How does a small protein grip a surface that is greasy in one place and charged in the next? That is the problem posed by the (S)-ureidoglycine aminohydrolase cupin domain-containing protein, a bacterial target. One loop offers nonpolar F17, V18, P19 and P20, with L21 just beyond and I26, W31 and I32 further along. Around them sit charges of both signs: basic R11, and acidic D29, E33 and E54. A binder has to cover the first group without leaving the second unpaired. The structures and binding effects described here are plausible, but all of them are computed predictions, not measurements.

Target sequence: MNISSIIPIGREGRTAFVPPLDSYQILSDSWIEQEFHSLRTRSSQVTVGYWTGEPGRVRIEPWPYTEVCVIKAGRVAVVDSDGRQREFGPGDSFIVPKGFVGEWVTLEPAAKVFIAVE

The binder is a 69-residue minibinder, a bundle of three helices.

Starting binder sequence: NDMLAQFDSLEEILEYAQQQIEEGNPYEALQLLIQAKSKLEDEGEDKDSEAMQKLRAAIKAAQEAVREQ

This is the structural model for those sequences.
């Protein structure tokens, strides 16, 4: 196994994918996002990718996987069911655990590396 | 899956997406439109260009149609 087996995470050379919206409640006037998948295991239990989004807000009940997020650009917030929020910007890393009920807010045009573990 | 390969222009993509929405396939329209927008971004298209504005409007329409199903 050599250097050609190393997989960059990013959008270059990849097709944009829109996640199914059936688990999202769009709260803003629009919701624009896309994913670029670098790795998906055969069972789809783990997905590693790059995400970009434009300002907007969605409610997710519940997060269907544990998601590790590393913010590369812009700012986002996660809001719990009590209305408490945490904001994250470039260089911040956080985990949204599977089963979390709340909102994802894209505060300005943003990008993240993510790992979704089902 | 490069859905864009079967189209010769943005206008063909926009027309097909609108047709897909009318036929009850708004998620397929949304996927195509996002791929078109992503391709233009990769090619350096100005985020405020007429092409990008048309794509954002079409994306909003497709999402509204998905939500109404």

Helices 2 and 3 make the contacts. On helix 2, the binder's Y27 packs on the target's P19 and P20 and hydrogen-bonds to the backbone of V18. L30, Q31 and I34 cover V18, and Q35 reaches T15 and A16. Further along, K37 pairs with the target's E54, S38 hydrogen-bonds to R11, and E41 and D42 form salt bridges with R11. On helix 3, R56 also pairs with E54, Q63 packs on W31 and hydrogen-bonds to its backbone, V66 packs on L21, and R67 packs on I26. This design is the first incumbent, and each round changes the best design so far.

The first round combines L30V, K37D and Q63R. Predicted binding is weaker, so the incumbent stays. In the incumbent, L30 packs on the target's V18, K37 pairs with E54, and Q63 holds W31. The variant's modelled complex is too uncertain to show what replaces these contacts. One likely problem is K37D, which puts a negative charge where a positive one met acidic E54.

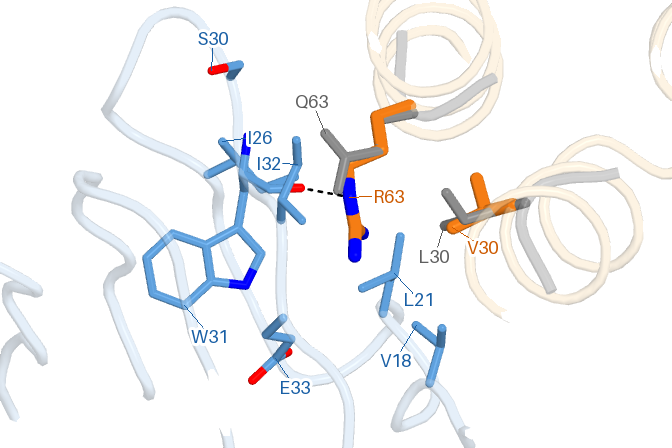
Close-up of L30V and Q63R, with old side chains gray, new ones orange and target residues, including V18, I26 and W31, in blue. Each close-up shows one of several predicted models, with close polar atoms joined by dashes; the text counts only contacts that most of the models share.

The next round tries L30V again, now with E41L and R67I. The predicted effect is strongly negative, and the incumbent stays. E41 had bridged to the target's R11 and hydrogen-bonded to Q34, though it also sits close to E54, a like charge. The new contacts can't be read with confidence. Leucine has no charge to offer R11, which may be part of the loss.

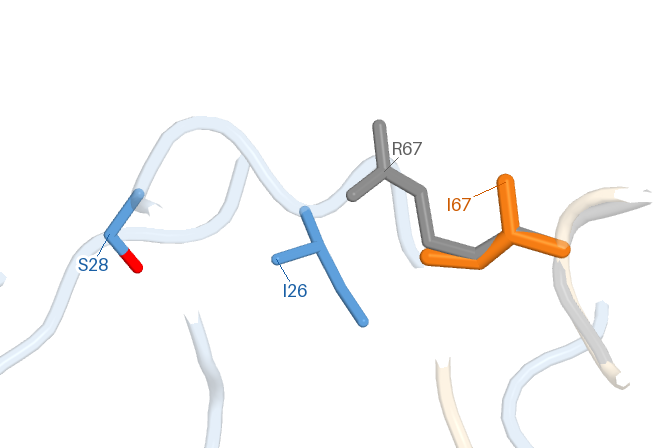
Close-up of R67I, laid onto the earlier design's pose, near the target's I26 and S28.

Two mutations on helix 2 follow, Q35L and S38F. Together they are predicted to weaken binding, and neither is kept. Here the model is readable. L35 packs on the target's A16 and V18 but loses the hydrogen bond to A16's backbone. F38 packs on I32, E33 and Q34 but gives up R11, and E41's salt bridge with R11 disappears too. The added nonpolar contact probably doesn't repay the lost polar partners.

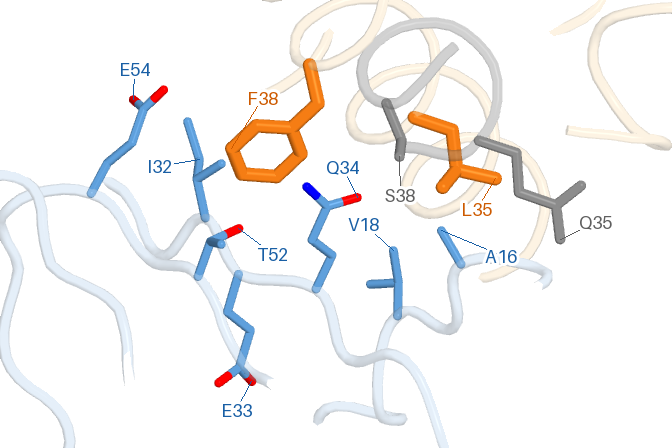
Close-up of Q35L and S38F, with the target's A16, V18, I32, E33 and Q34 among the residues drawn.

Y27R and Q63E come next, one on each contacting helix. The pair is expected to reduce affinity greatly, so the incumbent is unchanged. Y27 had packed on the target's prolines and Q63 on W31, each also bonding to the backbone. No reliable new contacts can be read. Both mutations put a full charge where a neutral side chain met the target, which may suit neither spot.

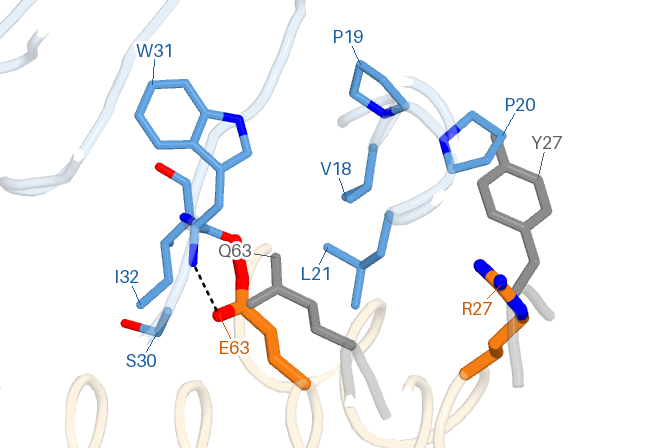
Close-up of Y27R and Q63E, with the target's V18, P19, P20 and W31 among the residues drawn.

A single mutation, N25Q, changes the loop just before helix 2. Predicted binding is stronger, and N25Q is carried forward. Neither the old asparagine nor the new glutamine has a steady contact with the target, so the interface doesn't explain the gain.

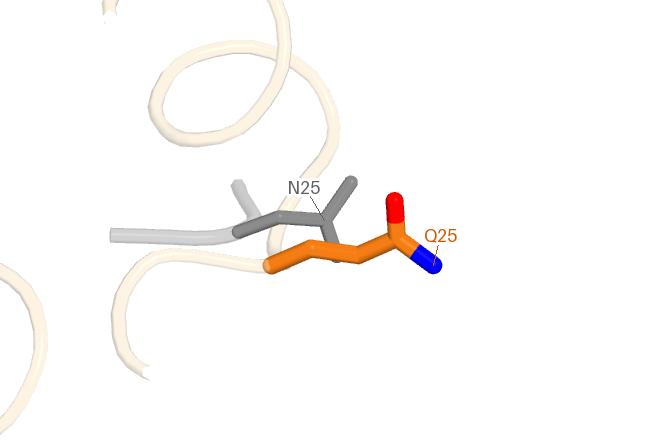
Close-up of N25Q, with no target residue close enough to be drawn.

On this new incumbent, the next round makes L30M and K37R. The predicted effect is negative, and large, so both are dropped. R37 keeps the salt bridge with the target's E54, while M30 packs on L21 instead of V18. I59 and Q63 gain contacts with I32 and S30, but Q31 loses its hydrogen bond to V18's backbone and E41 loses its bond to Q34. Those lost polar contacts may matter, since the charge at 37 is intact.

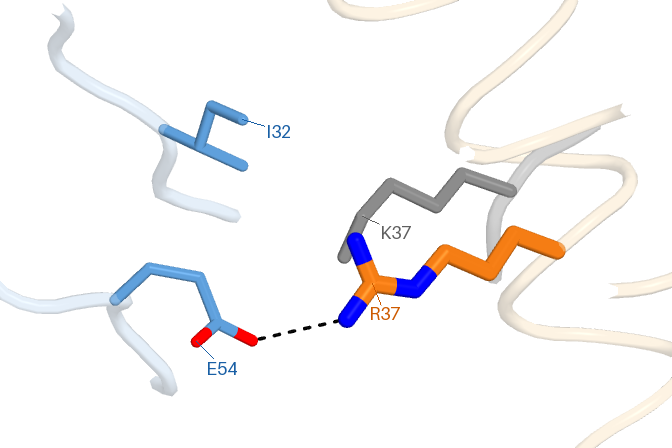
Close-up of K37R, with the target's I32 and E54.

Y27S is then joined by two helix 3 mutations, I59E and K60W. Predicted binding is much weaker, and the incumbent stays. Y27 had been packing on the target's P20 and bonding to V18's backbone, while I59 and K60 only grazed I32 and D29. The new arrangement isn't clear enough to interpret. A charged glutamate is a doubtful neighbor for nonpolar I32, though the round can't separate the three effects.

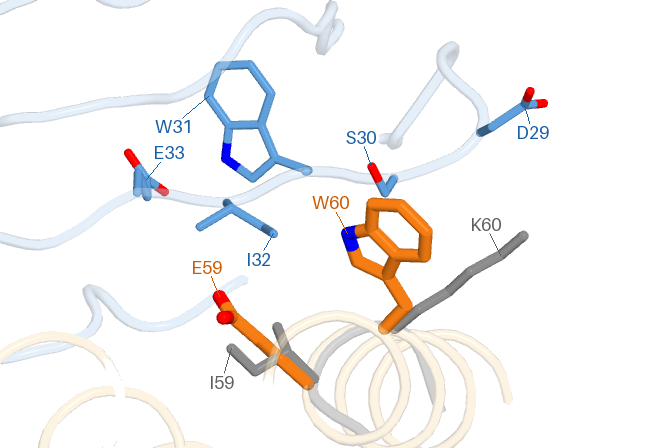
Close-up of I59E and K60W, laid onto the earlier design's pose, with the target's D29, W31 and I32 among the residues drawn.

Helix 3 changes again with Q63E and V66N. The two are predicted to weaken binding severely, and neither is kept. Q63 had packed on the target's I26 and W31 while bonding to W31's backbone, and V66 had packed on L21. What the new side chains touch remains uncertain. Polar asparagine is probably a poorer partner than valine for greasy L21.

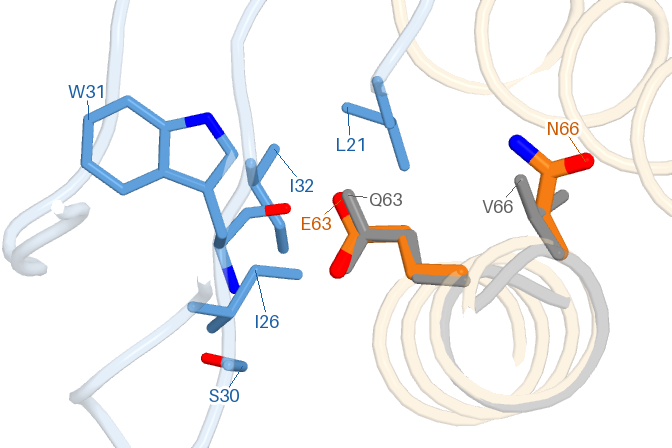
Close-up of Q63E and V66N, laid onto the earlier design's pose, with the target's L21, I26 and W31 among the residues drawn.

K37Q and S38Q change neighboring positions on helix 2. The outcome is a large predicted loss of affinity, and the incumbent survives. K37 had paired with the target's E54 and S38 had bonded to R11. The variant's contacts can't be trusted, but neutral glutamine cannot form a salt bridge with E54, which plausibly contributes.

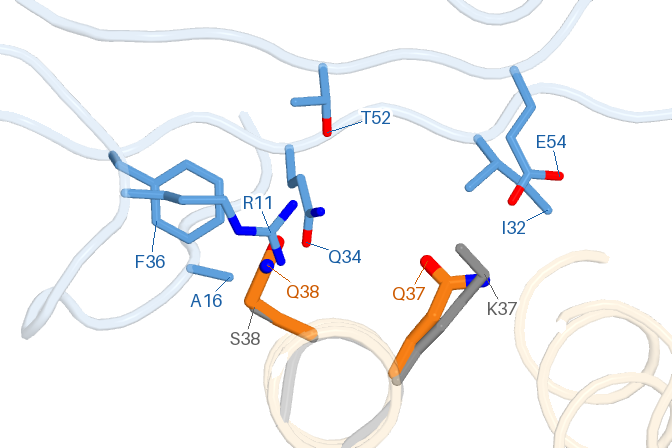
Close-up of K37Q and S38Q, laid onto the earlier design's pose, with the target's R11, Q34 and E54 among the residues drawn.

K37R returns, this time beside I59L. Predicted binding is again much weaker, and both mutations are discarded. On paper they are mild: arginine keeps lysine's positive charge, and leucine is as nonpolar as isoleucine. The model gives no dependable new contacts, so the size of the loss goes unexplained.

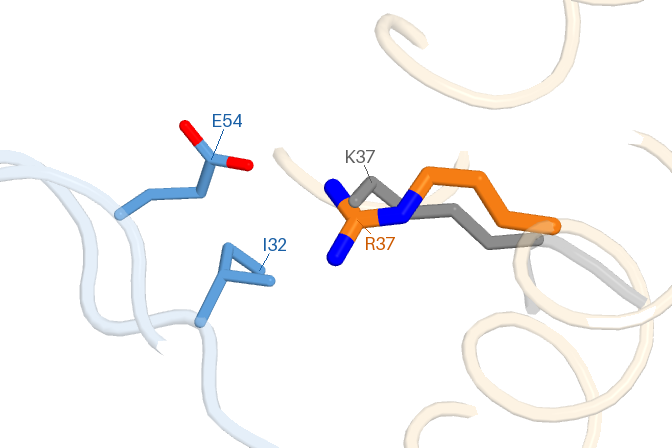
Close-up of K37R, with the target's I32 and E54.

L14F, on helix 1, is paired with I34V on helix 2. This pair is predicted to strengthen binding, and both mutations are carried forward. Position 14 has no steady target contact before or after. V34 still packs on the target's V18 but no longer on Q34. Elsewhere, K60 gains a salt bridge with D29. That opposite-charge pairing may help, though neither mutation can be given the credit.

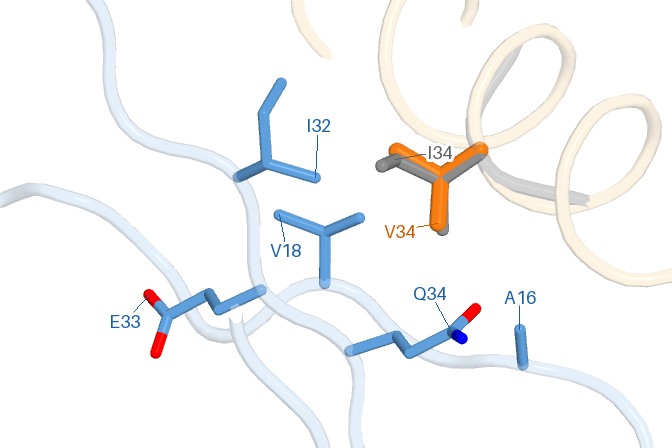
Close-up of I34V, with the target's A16, V18 and Q34 among the residues drawn.

The next round joins Y27Q at the start of helix 2 with V66I near the end of helix 3. It is expected to enhance affinity, and both changes join the incumbent. Q27 gives up Y27's contacts with the target's P20 and V18 backbone, and only grazes L21. I66 packs on L21, where V66 had lately had no steady contact. Q31 also gains a hydrogen bond to A16's backbone, and Q63 packs on I26. Isoleucine's extra bulk may help it meet L21, but the two mutations aren't separated.

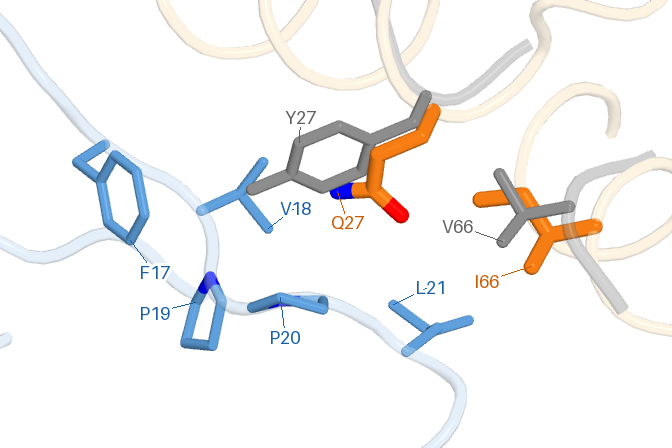
Close-up of Y27Q and V66I, with the target's V18, P20 and L21 among the residues drawn.

Q27I now tests position 27 alone. Predicted binding is weaker, so Q27 stays. I27 loses even the slight touch on the target's L21, while the backbone of S38 gains a hydrogen bond to R11. A nonpolar side chain without a steady nonpolar partner may be a poor trade for a polar one here.

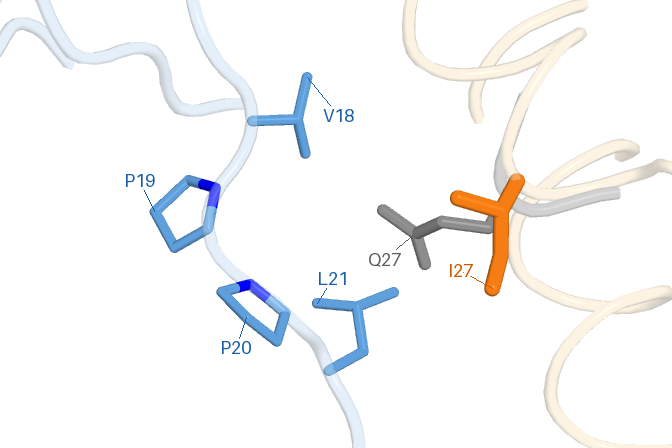
Close-up of Q27I, with the target's V18, P19, P20 and L21.

E41A and K60L each remove a charge. The predicted effect is strongly negative, and the incumbent holds. E41 had bridged to the target's R11 and bonded to Q34, whereas A41 only brushes R11. K60 had paired with D29 and bonded to its backbone, whereas L60 packs on S30. Q31 also stops packing on V18. Losing two opposite-charge pairings is a likely cause, though their shares are unknown.

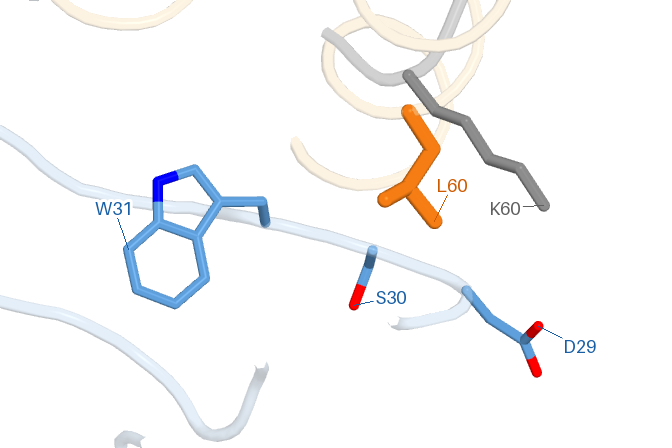
Close-up of K60L, with the target's D29, S30 and W31.

Two histidines arrive together on helix 2, V34H and Q35H. They are predicted to weaken binding greatly and are not kept. V34 had packed on the target's V18 and Q35 on T15. The new contacts are unresolved. Histidine is more polar than valine, so it is probably a worse match for V18.

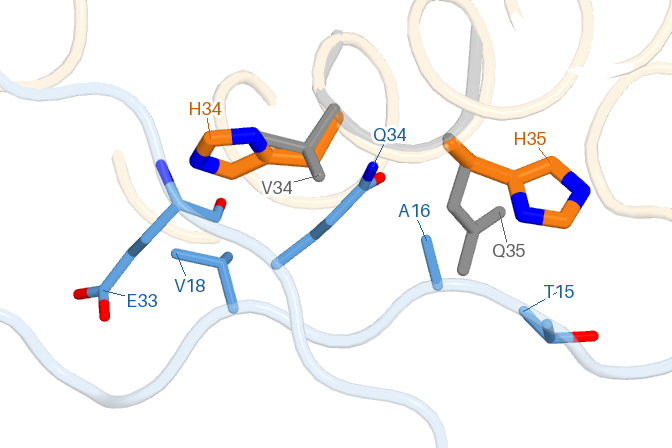
Close-up of V34H and Q35H, laid onto the earlier design's pose, with the target's T15, A16 and V18 among the residues drawn.

Q27M is combined with R56G on helix 3. Predicted binding drops sharply, and neither mutation survives. M27 does pack on the target's V18 and P20, and V34 adds contact with Q34. But R56 had packed on I32 and paired with E54, and G56 has no steady contact. K37's salt bridge with E54 goes as well, along with backbone hydrogen bonds from Q31 to A16 and K60 to D29. Glycine has no side chain to answer E54, a plausible part of the loss.

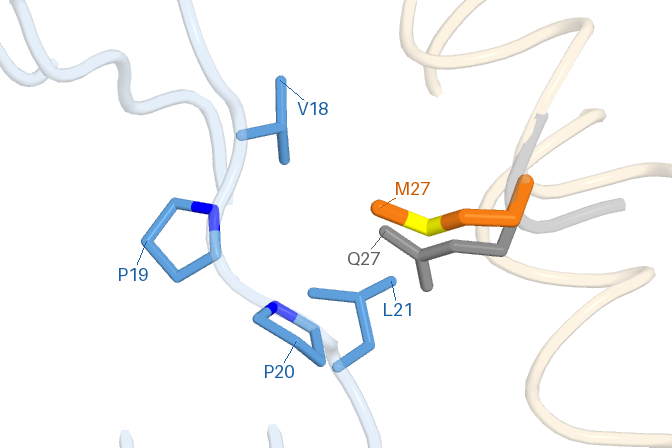
Close-up of Q27M, with the target's V18, P19, P20 and L21.

Q27Y, Q31L and R56H form the next set. Affinity is expected to fall substantially, so the incumbent remains. Y27 recovers the hydrogen bond to the target's V18 backbone. L31, however, barely meets V18, where Q31 had packed on F17 and V18 and bonded to the backbones of A16 and V18. H56 still packs on I32 but loses E54, and K60 loses its salt bridge with D29, although K37 gains contact with I32. Leucine's side chain cannot make Q31's hydrogen bonds, which may explain some of the deficit.

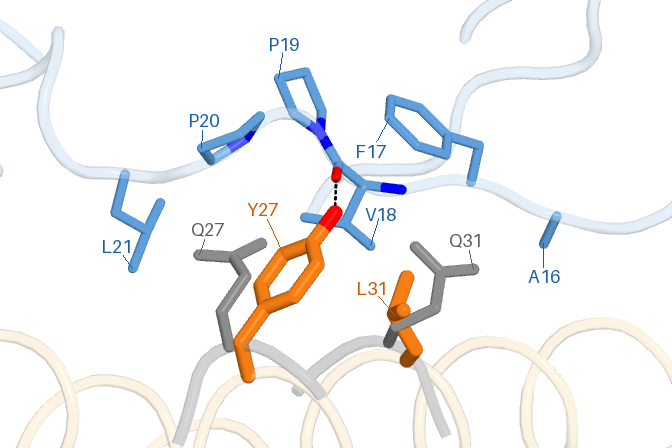
Close-up of Q27Y and Q31L, with the target's A16, F17, V18 and P20 among the residues drawn.

L30F is tried with R56H. The predicted effect is negative by a wide margin, and both are rejected. F30 packs on the target's V18 and also on L21, yet the whole pose shifts. H56 barely reaches I32 and loses the salt bridge with E54. Hydrogen bonds from Q31 to A16's backbone, E41 to Q34 and K60 to D29's backbone vanish too. The larger aromatic ring may be hard to fit, though R56H clouds the reading.

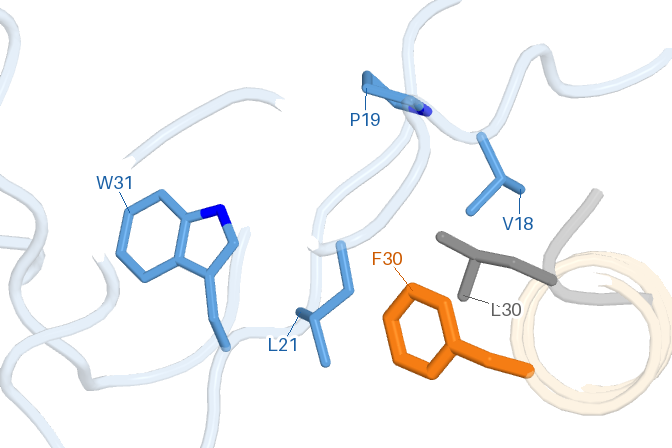
Close-up of L30F, with the target's V18, P19, L21 and W31.

A5E and Q6P, in the loop before helix 1, are joined by R67I near the end of helix 3. Predicted binding is stronger, and all three are carried forward. Positions 5 and 6 have no steady target contact before or after. R67 had only grazed the target's I26, and I67 only grazes L21. Such small differences at the interface don't account for the gain.

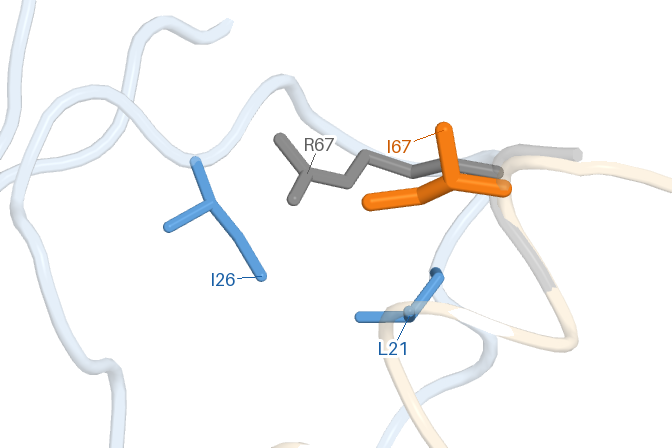
Close-up of R67I, with the target's L21 and I26.

That variant is the overall best. It combines A5E, Q6P, L14F, N25Q, Y27Q, I34V, V66I and R67I, and its predicted binding is much stronger than the starting design's.

Final binder sequence: NDMLEPFDSLEEIFEYAQQQIEEGQPQEALQLLVQAKSKLEDEGEDKDSEAMQKLRAAIKAAQEAIIEQ

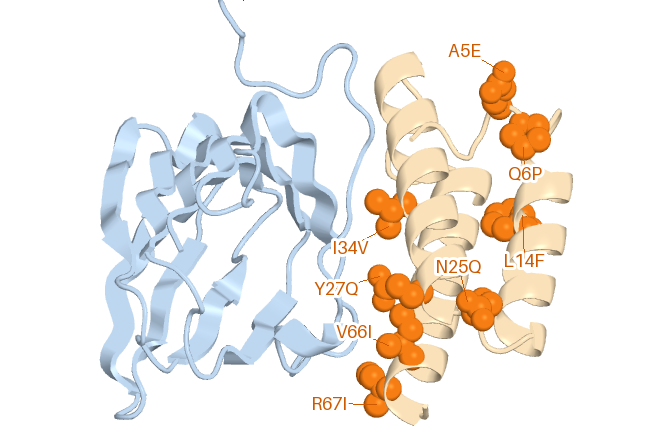
The whole final complex, with the target pale blue, the binder pale orange and the side chains that differ from the start shown as orange spheres.

What does this target want from a binder? Above all, the predictions favor matched charges. Acidic side chains at 41 and 42 face the target's R11, basic ones at 37 and 56 face E54, and K60 faces D29. Every round that replaces K37, E41, R56 or K60 is predicted to lose affinity, though always in company with other mutations. Charge isn't the whole story at 37, where arginine fares no better in its two combinations. D42 is never varied, so its importance is only inferred from its contact.

The greasy patch favors modest nonpolar side chains: leucine at 30 and valine at 34 against V18, and isoleucine at 66 against L21. Valine, methionine and phenylalanine at 30 all appear in losing combinations, so extra bulk or contact there is no guarantee of a gain. Between these regions, neutral glutamines at 31 and 63 combine packing with hydrogen bonds to the target's backbone. It seems wise to avoid a charge at 63, or leucine at 31, although neither is tested alone. Position 27 is the clearest case, because glutamine beats isoleucine there in a direct comparison.

Finally, some predicted gains come with changes that barely touch the target or don't touch it at all. N25Q does so alone, for reasons the contacts don't reveal. The predictions favor keeping the paired charges and backbone hydrogen bonds in place, and exploring more freely away from them.